# Designing a minibinder against a ribosomal protein S18-alanine N-acetyltransferase

Our target is ribosomal protein S18-alanine N-acetyltransferase from Candidatus Colimorpha enterica.

Target sequence: MERRADGITVVPLEHSRIGEIAAIEALCFSDPWSEASFFSAAENGMYSFYAAIDPVTGRVCGYGGMFTVCDSAEIATVAVLPEYRGRGIGLMIMNFLITDAEKRGAEAVHLEVRESNLPAIALYEKCGFTKDGRRKGYYRFPKEDAVLMTKHMTSLPL

Starting binder: MTEIEKLVVAYYKKLKEYKPSKGFSRDKELQLTIEFGFAAETLLAEGTEEAANEFKAIVNRLMQQ

Co-folded model of the target and the binder:
Amino acid sequence: MERRADGITVVPLEHSRIGEIAAIEALCFSDPWSEASFFSAAENGMYSFYAAIDPVTGRVCGYGGMFTVCDSAEIATVAVLPEYRGRGIGLMIMNFLITDAEKRGAEAVHLEVRESNLPAIALYEKCGFTKDGRRKGYYRFPKEDAVLMTKHMTSLPL
Amino acid sequence: MTEIEKLVVAYYKKLKEYKPSKGFSRDKELQLTIEFGFAAETLLAEGTEEAANEFKAIVNRLMQQ
């Protein structure tokens, strides 16, 4: 694990921390995943979860999750506590997810994001995602279209 | 249609029907994907290399539609 973003580290999610990420999920999303669903997903071999840990507090300050099946991965959730935003933690989490997708043999990574979430879209573009679609009225509370984005992982060395 | 194809087709059909835009909760979508994930793991763990290759081919075909 490499030090980044003022000593913040990203590690595979330990089950003992699921309560912490469920609390962050409830703060960050109007339609949050349940703690029970996090536990079920964490036991599923096609899901990967990573947590960002603040070494000063010992607490989770962000997390991300991804579902990989065959040649495709889907970013399922990414969240960073408000007081930790703007520090590169989201990028660290995304890099761990993308590396995991590569190791699992994914050829593409997909995600959906609110059209109005310009900071997230900019982050994903920095990670090599491009916009390739839109789903009308995809989000609720408030209702909003999704931008669909894909990263292609086809540039393999000889 | 093989049993593998039936499993994959049923999952992707349910996903298309249960998007958040139709009042479908994020938690319910997650539960559908979790159920598919466990079923896929079982099939791949108990199946032959041929069955795993068939599964991959069907998933890739359906995801590219």

Every structure and binding effect we discuss is predicted by computation, and none has been measured.

## P20T+K56R

For P20T+K56R, we'd expect binding on par with the starting design, our running best. In the binder's first helix, T20 gives up proline's contact with target Y138. In the third, R56 lies against target C70 much as lysine does. We keep the starting design.

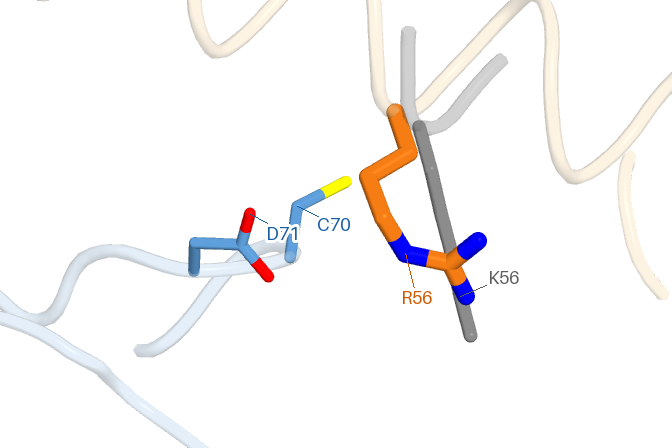
K56R beside target C70 and D71, with the old side chain gray, the new one orange and the target's residues blue. Only one of the repeated predictions is pictured each time, with dashes for its possible hydrogen bonds; the text counts only contacts that most of the models share.

## G23D

Relative to the running best, G23D leaves the predicted association essentially unchanged. G23, in the loop after the first helix, makes a backbone hydrogen bond to target R140. Aspartate could in principle pair with that arginine, but finds no lasting partner. The bond looks dispensable, and we keep glycine.

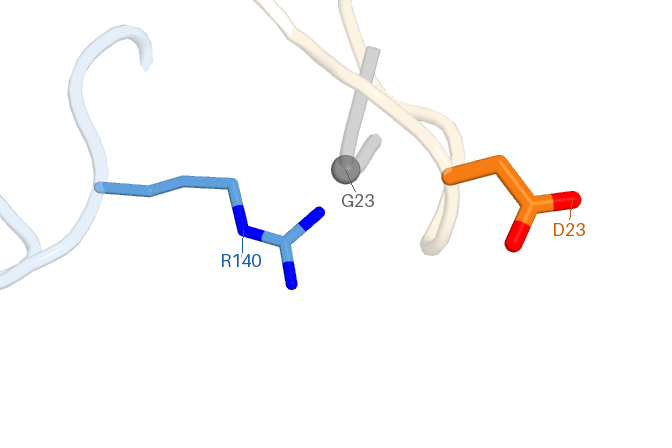
G23D with target R140.

## P20W

When we model P20W, the complex is about as stable as the running best. Tryptophan offers much more surface than proline, yet it leaves target Y138 and only grazes target R140. Binder K19 gains a backbone hydrogen bond to R140, perhaps compensating. Proline stays.

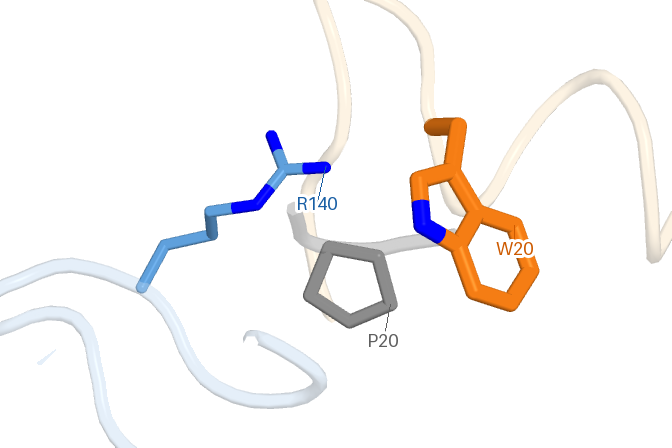
P20W near target R140, with the old binder laid onto the new pose.

## P20F+G37N

For P20F+G37N, predicted binding again matches the running best. F20 just brushes target G137 and R140. In the second helix, N37 reaches farther than glycine, hydrogen bonding to target Y47 and resting against F67. But binder L30 and F36 lose their contacts with those same rings, so this may be an even trade. We adopt neither replacement.

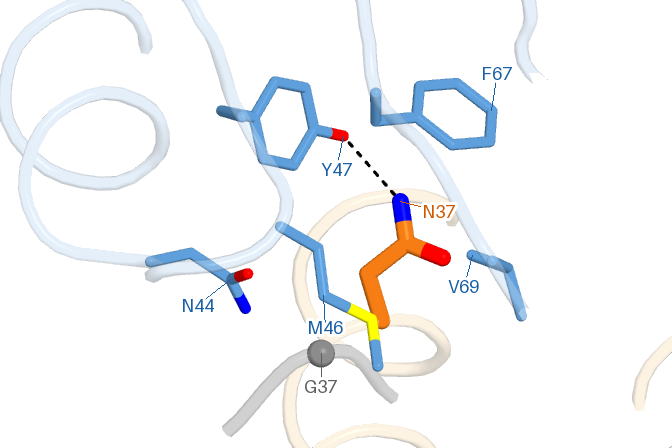
G37N among target N44, M46, Y47, F67 and V69.

## E29D+L30G

Relative to the running best, E29D+L30G weakens the predicted association, and the candidate has no reliable docked position. Both sites are in the second helix. E29 only skims target Y138, whereas L30 nestles against target W33, S37 and Y47. Glycine removes that hydrophobic side chain and favors helices poorly, making it the likelier cause, though the pair cannot prove it. We discard both.

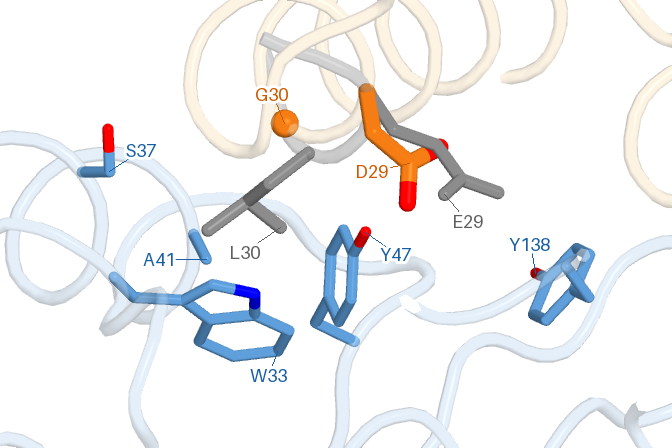
L30G and E29D with target W33, S37, A41, Y47 and Y138, the variant laid onto the earlier design's pose.

## P20R

When we model P20R, the complex is about as stable as before. The long, charged arginine finds no steady partner, and proline's contact with target Y138 disappears at little apparent cost. The running best stands.

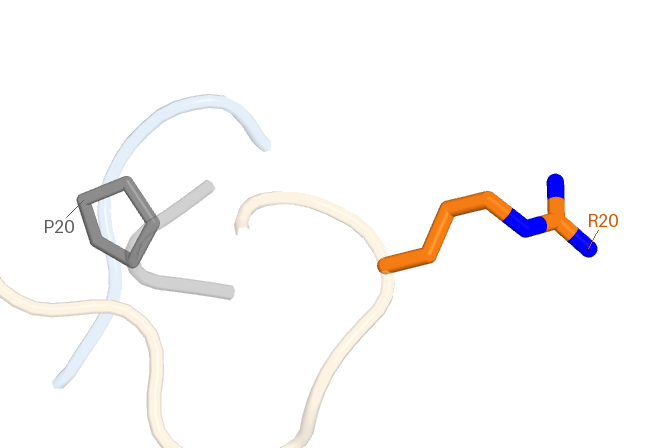
P20R, with the old binder laid onto the new pose and no target residue near enough to draw.

## P20Y+T33F

For P20Y+T33F, we'd expect binding comparable to the running best's. Y20 makes a backbone hydrogen bond to target R140. In the second helix, T33 sits against target Y47 and F67, but phenylalanine hardly reaches either. An aromatic side chain does not necessarily pack better beside other rings, and we keep neither replacement.

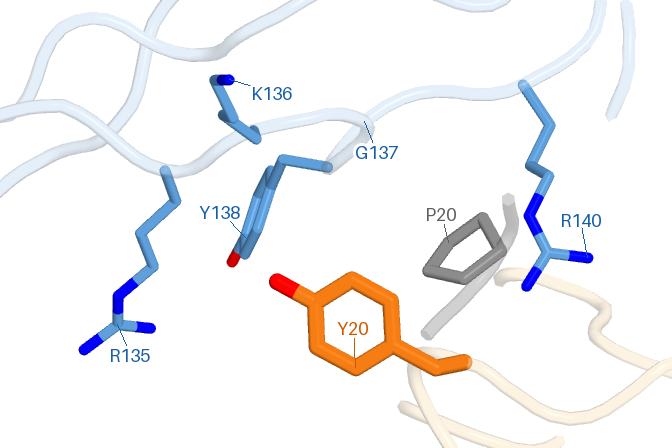
P20Y near target R135, K136, G137, Y138 and R140, with the old binder laid onto the new pose.

## N60R

Relative to the running best, N60R makes little difference to the predicted association. In the third helix, a hydrogen bond to target D71 becomes a salt bridge. The charges suit each other, but pairing them means shedding bound water, which may cancel the gain. Asparagine stays.

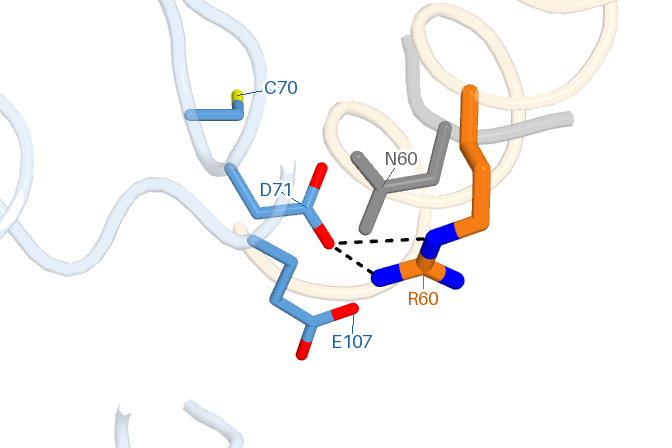
N60R with target C70, D71 and E107.

## F36P

When we model F36P, the complex is destabilized, and its arrangement becomes uncertain. F36 rests on target F67 from within the second helix. Proline removes that ring and also a backbone hydrogen-bond donor that the helix needs. Either loss could be responsible, and we keep phenylalanine.

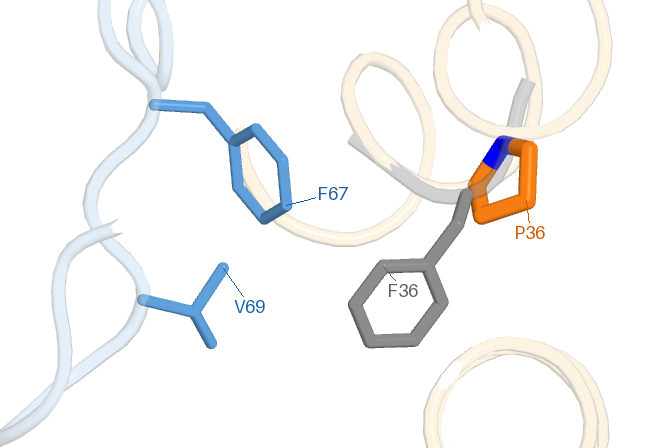
F36P with target F67 and V69.

## I34T

For I34T, we'd expect stronger binding than the running best's. In the second helix, I34 contacts target S37, S40 and A41, and its backbone bonds to N44. Threonine keeps the packing against S40 and A41. Meanwhile, binder L30 reaches target A41, and binder G37 and E41 gain hydrogen bonds to target N44, although P20 loses target Y138.

A smaller, more polar side chain may let the helix settle better against this serine-rich surface. I34T becomes the running best.

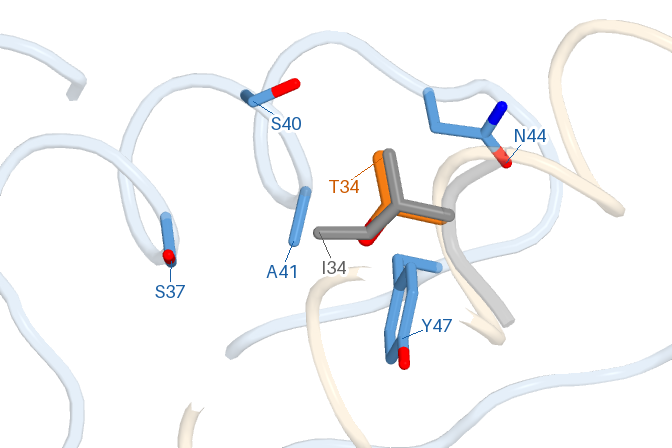
I34T among target S37, S40, A41, N44 and Y47.

## D27Q

Relative to the running best, D27Q weakens the predicted association. Early in the second helix, D27 lies against target W33 and hydrogen bonds to S34, S37 and the S34 backbone. The longer, neutral glutamine trades all this for a bond to the backbone of target P32. A short carboxylate seems well matched to those hydroxyl and backbone donors, so we keep it.

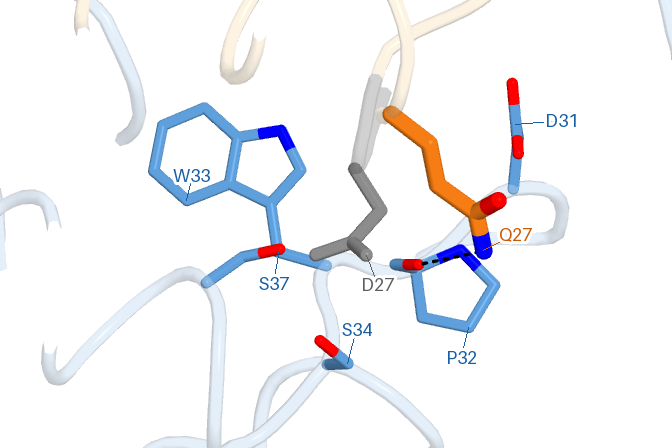
D27Q with target D31, P32, W33, S34 and S37.

## R26I+F36I

When we model R26I+F36I, the complex is strongly destabilized, with no dependable placement of the binder. In the second helix, R26 forms a salt bridge with target E25, lies along F29 and W33, and hydrogen bonds to the D31 backbone. Isoleucine has neither its reach nor its charge. The other replacement removes the ring that meets target F67. We cannot divide the blame, and we reject both.

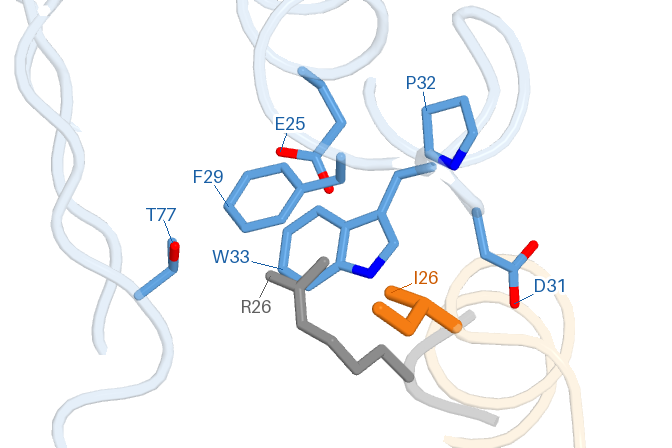
R26I among target E25, F29, D31, P32, W33 and T77.

## E29Q+E41M

For E29Q+E41M, we'd expect much stronger binding than the running best's. Q29 makes only glancing contact with target Y138. Farther along the second helix, M41 gives up glutamate's hydrogen bonds to target N44 and G45 and packs against G45 and M46. Binder E5, V8 and V9 in the first helix now meet target C70, while F55 and K56 in the third lose their contacts there and at V69.

Methionine plausibly suits the nonpolar M46. Both replacements also remove negative charge, so we cannot credit either alone. We carry the pair forward.

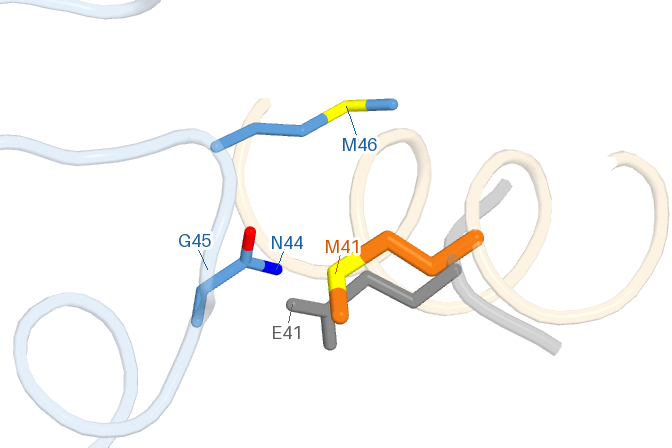
E41M with target N44, G45 and M46.

## L30A

Relative to the running best, L30A greatly weakens the predicted association. Leucine spans target W33, S37, A41 and Y47, while alanine reaches only W33. The first helix also loses its hold on target C70. Since alanine is comfortable in helices, the result points to missing hydrophobic bulk, which fits the earlier glycine candidate too. Leucine stays.

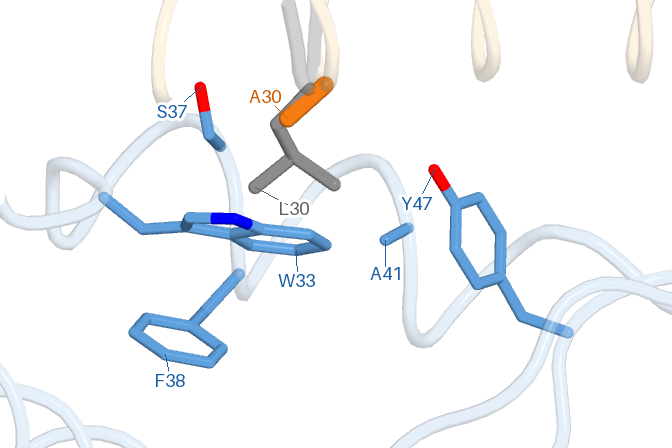
L30A among target W33, S37, F38, A41 and Y47.

## P20I

When we model P20I, the complex is stabilized. Proline has no steady contact in the running best, whereas isoleucine packs against target R135 and Y138. Nearby, binder K16 and E17 gain salt bridges to target E112 and R135, respectively.

A medium-sized aliphatic group may fit here better than the polar or aromatic side chains we have seen. Those were tried on the starting design, however, so the comparison is imperfect. We add P20I to the running best.

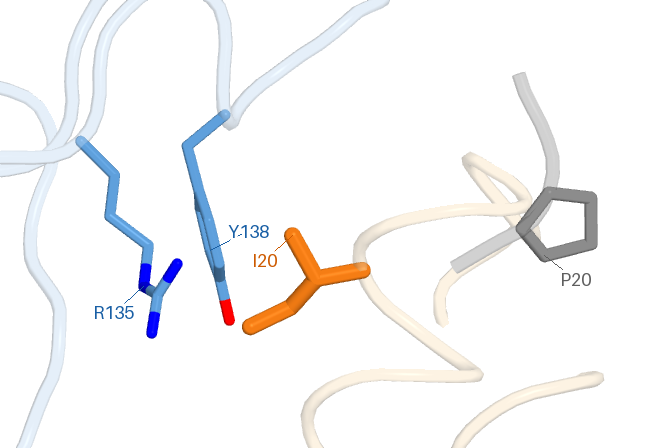
P20I against target R135 and Y138, with the old binder laid onto the new pose.

## D27G

For D27G, we'd expect far weaker binding than the running best's, and the model no longer places the binder convincingly. Glycine removes the carboxylate that bonds to target S34 and S37, and may loosen the helix. Together with D27Q, this suggests that the site needs aspartate's particular geometry. We keep D27.

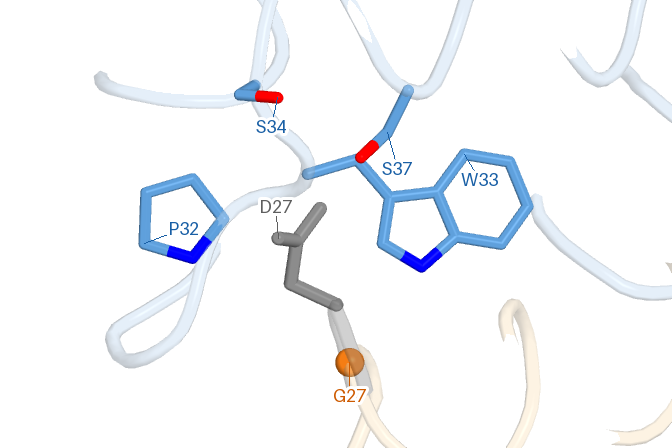
D27G with target P32, W33, S34 and S37.

## K16E+E17Q

Relative to the running best, K16E+E17Q scarcely alters the predicted association. Yet the first helix loses K16's salt bridges to target E74 and E112, and E17's to target R135. These bridges apparently add little, so they probably do not explain the gain from P20I. The running best stands.

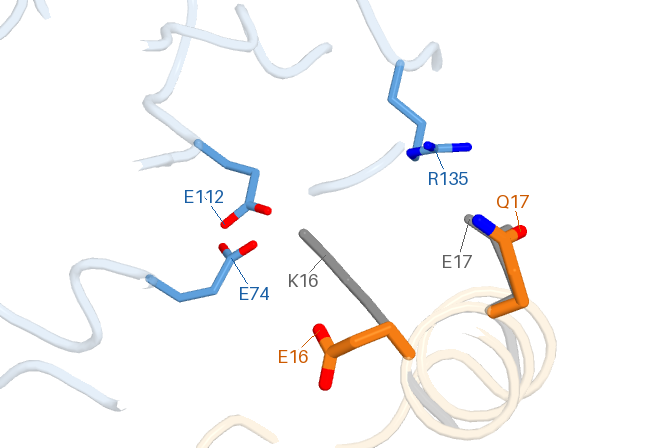
K16E and E17Q with target E74, E112 and R135.

## A40S

When we model A40S, the complex is greatly destabilized. In the second helix, serine still touches target M46, as alanine does, so that contact does not explain the loss. Elsewhere, binder E5, V8 and V9 leave target C70, while binder K19 gains salt bridges to target E74 and E112. A hydroxyl beside methionine may be unfavorable enough to shift the binder. We keep alanine.

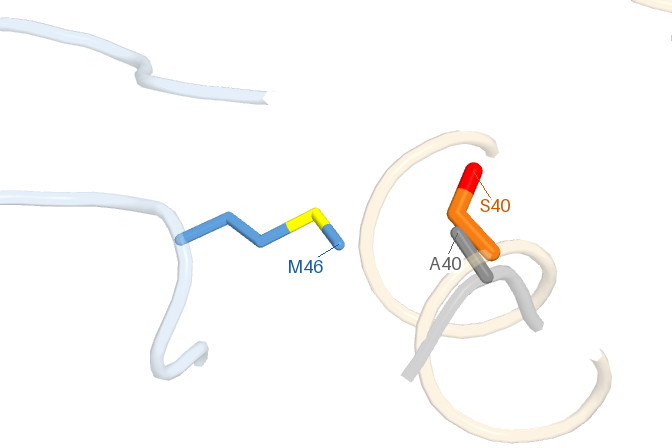
A40S against target M46.

## What the predictions favor

The best design overall carries P20I+E29Q+I34T+E41M. It is predicted to bind much more strongly than the starting design, with a confidently modeled interface.

Final binder: MTEIEKLVVAYYKKLKEYKISKGFSRDKQLQLTTEFGFAAMTLLAEGTEEAANEFKAIVNRLMQQ

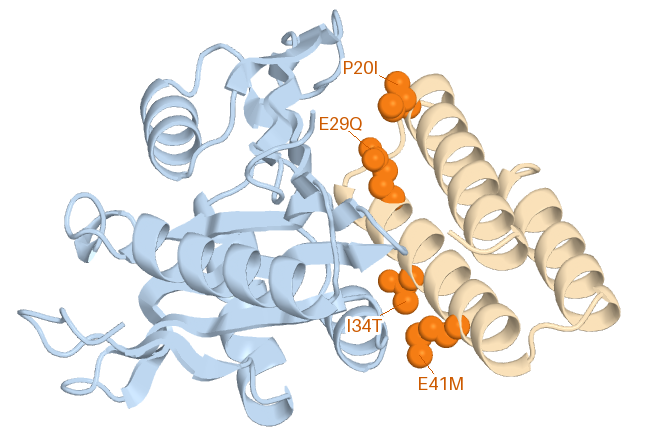
The whole final complex, with the target pale blue, the binder pale orange and the side chains that differ from the start as orange spheres.

The predictions favor an interface carried by the binder's second helix. Position 27 wants a short carboxylate for target S34 and S37, and position 30 wants leucine's bulk between target W33 and Y47. R26, paired with target E25, and F36, resting on target F67, are worth preserving, though the evidence for each side chain is less direct.

Farther along, the models prefer a small, polar threonine at 34 against target S40 and A41. Beside target M46, they favor alanine at 40 and methionine at 41, the latter tested only together with Q29. On the first helix, they favor isoleucine at 20 against target R135 and Y138, and the strongest designs place E5, V8 and V9 against target C70.

The predictions argue against shrinking L30, lengthening or removing D27's side chain, putting proline at 36, or adding a hydroxyl at 40. They show little reward for salt bridges from positions 16, 17 and 60.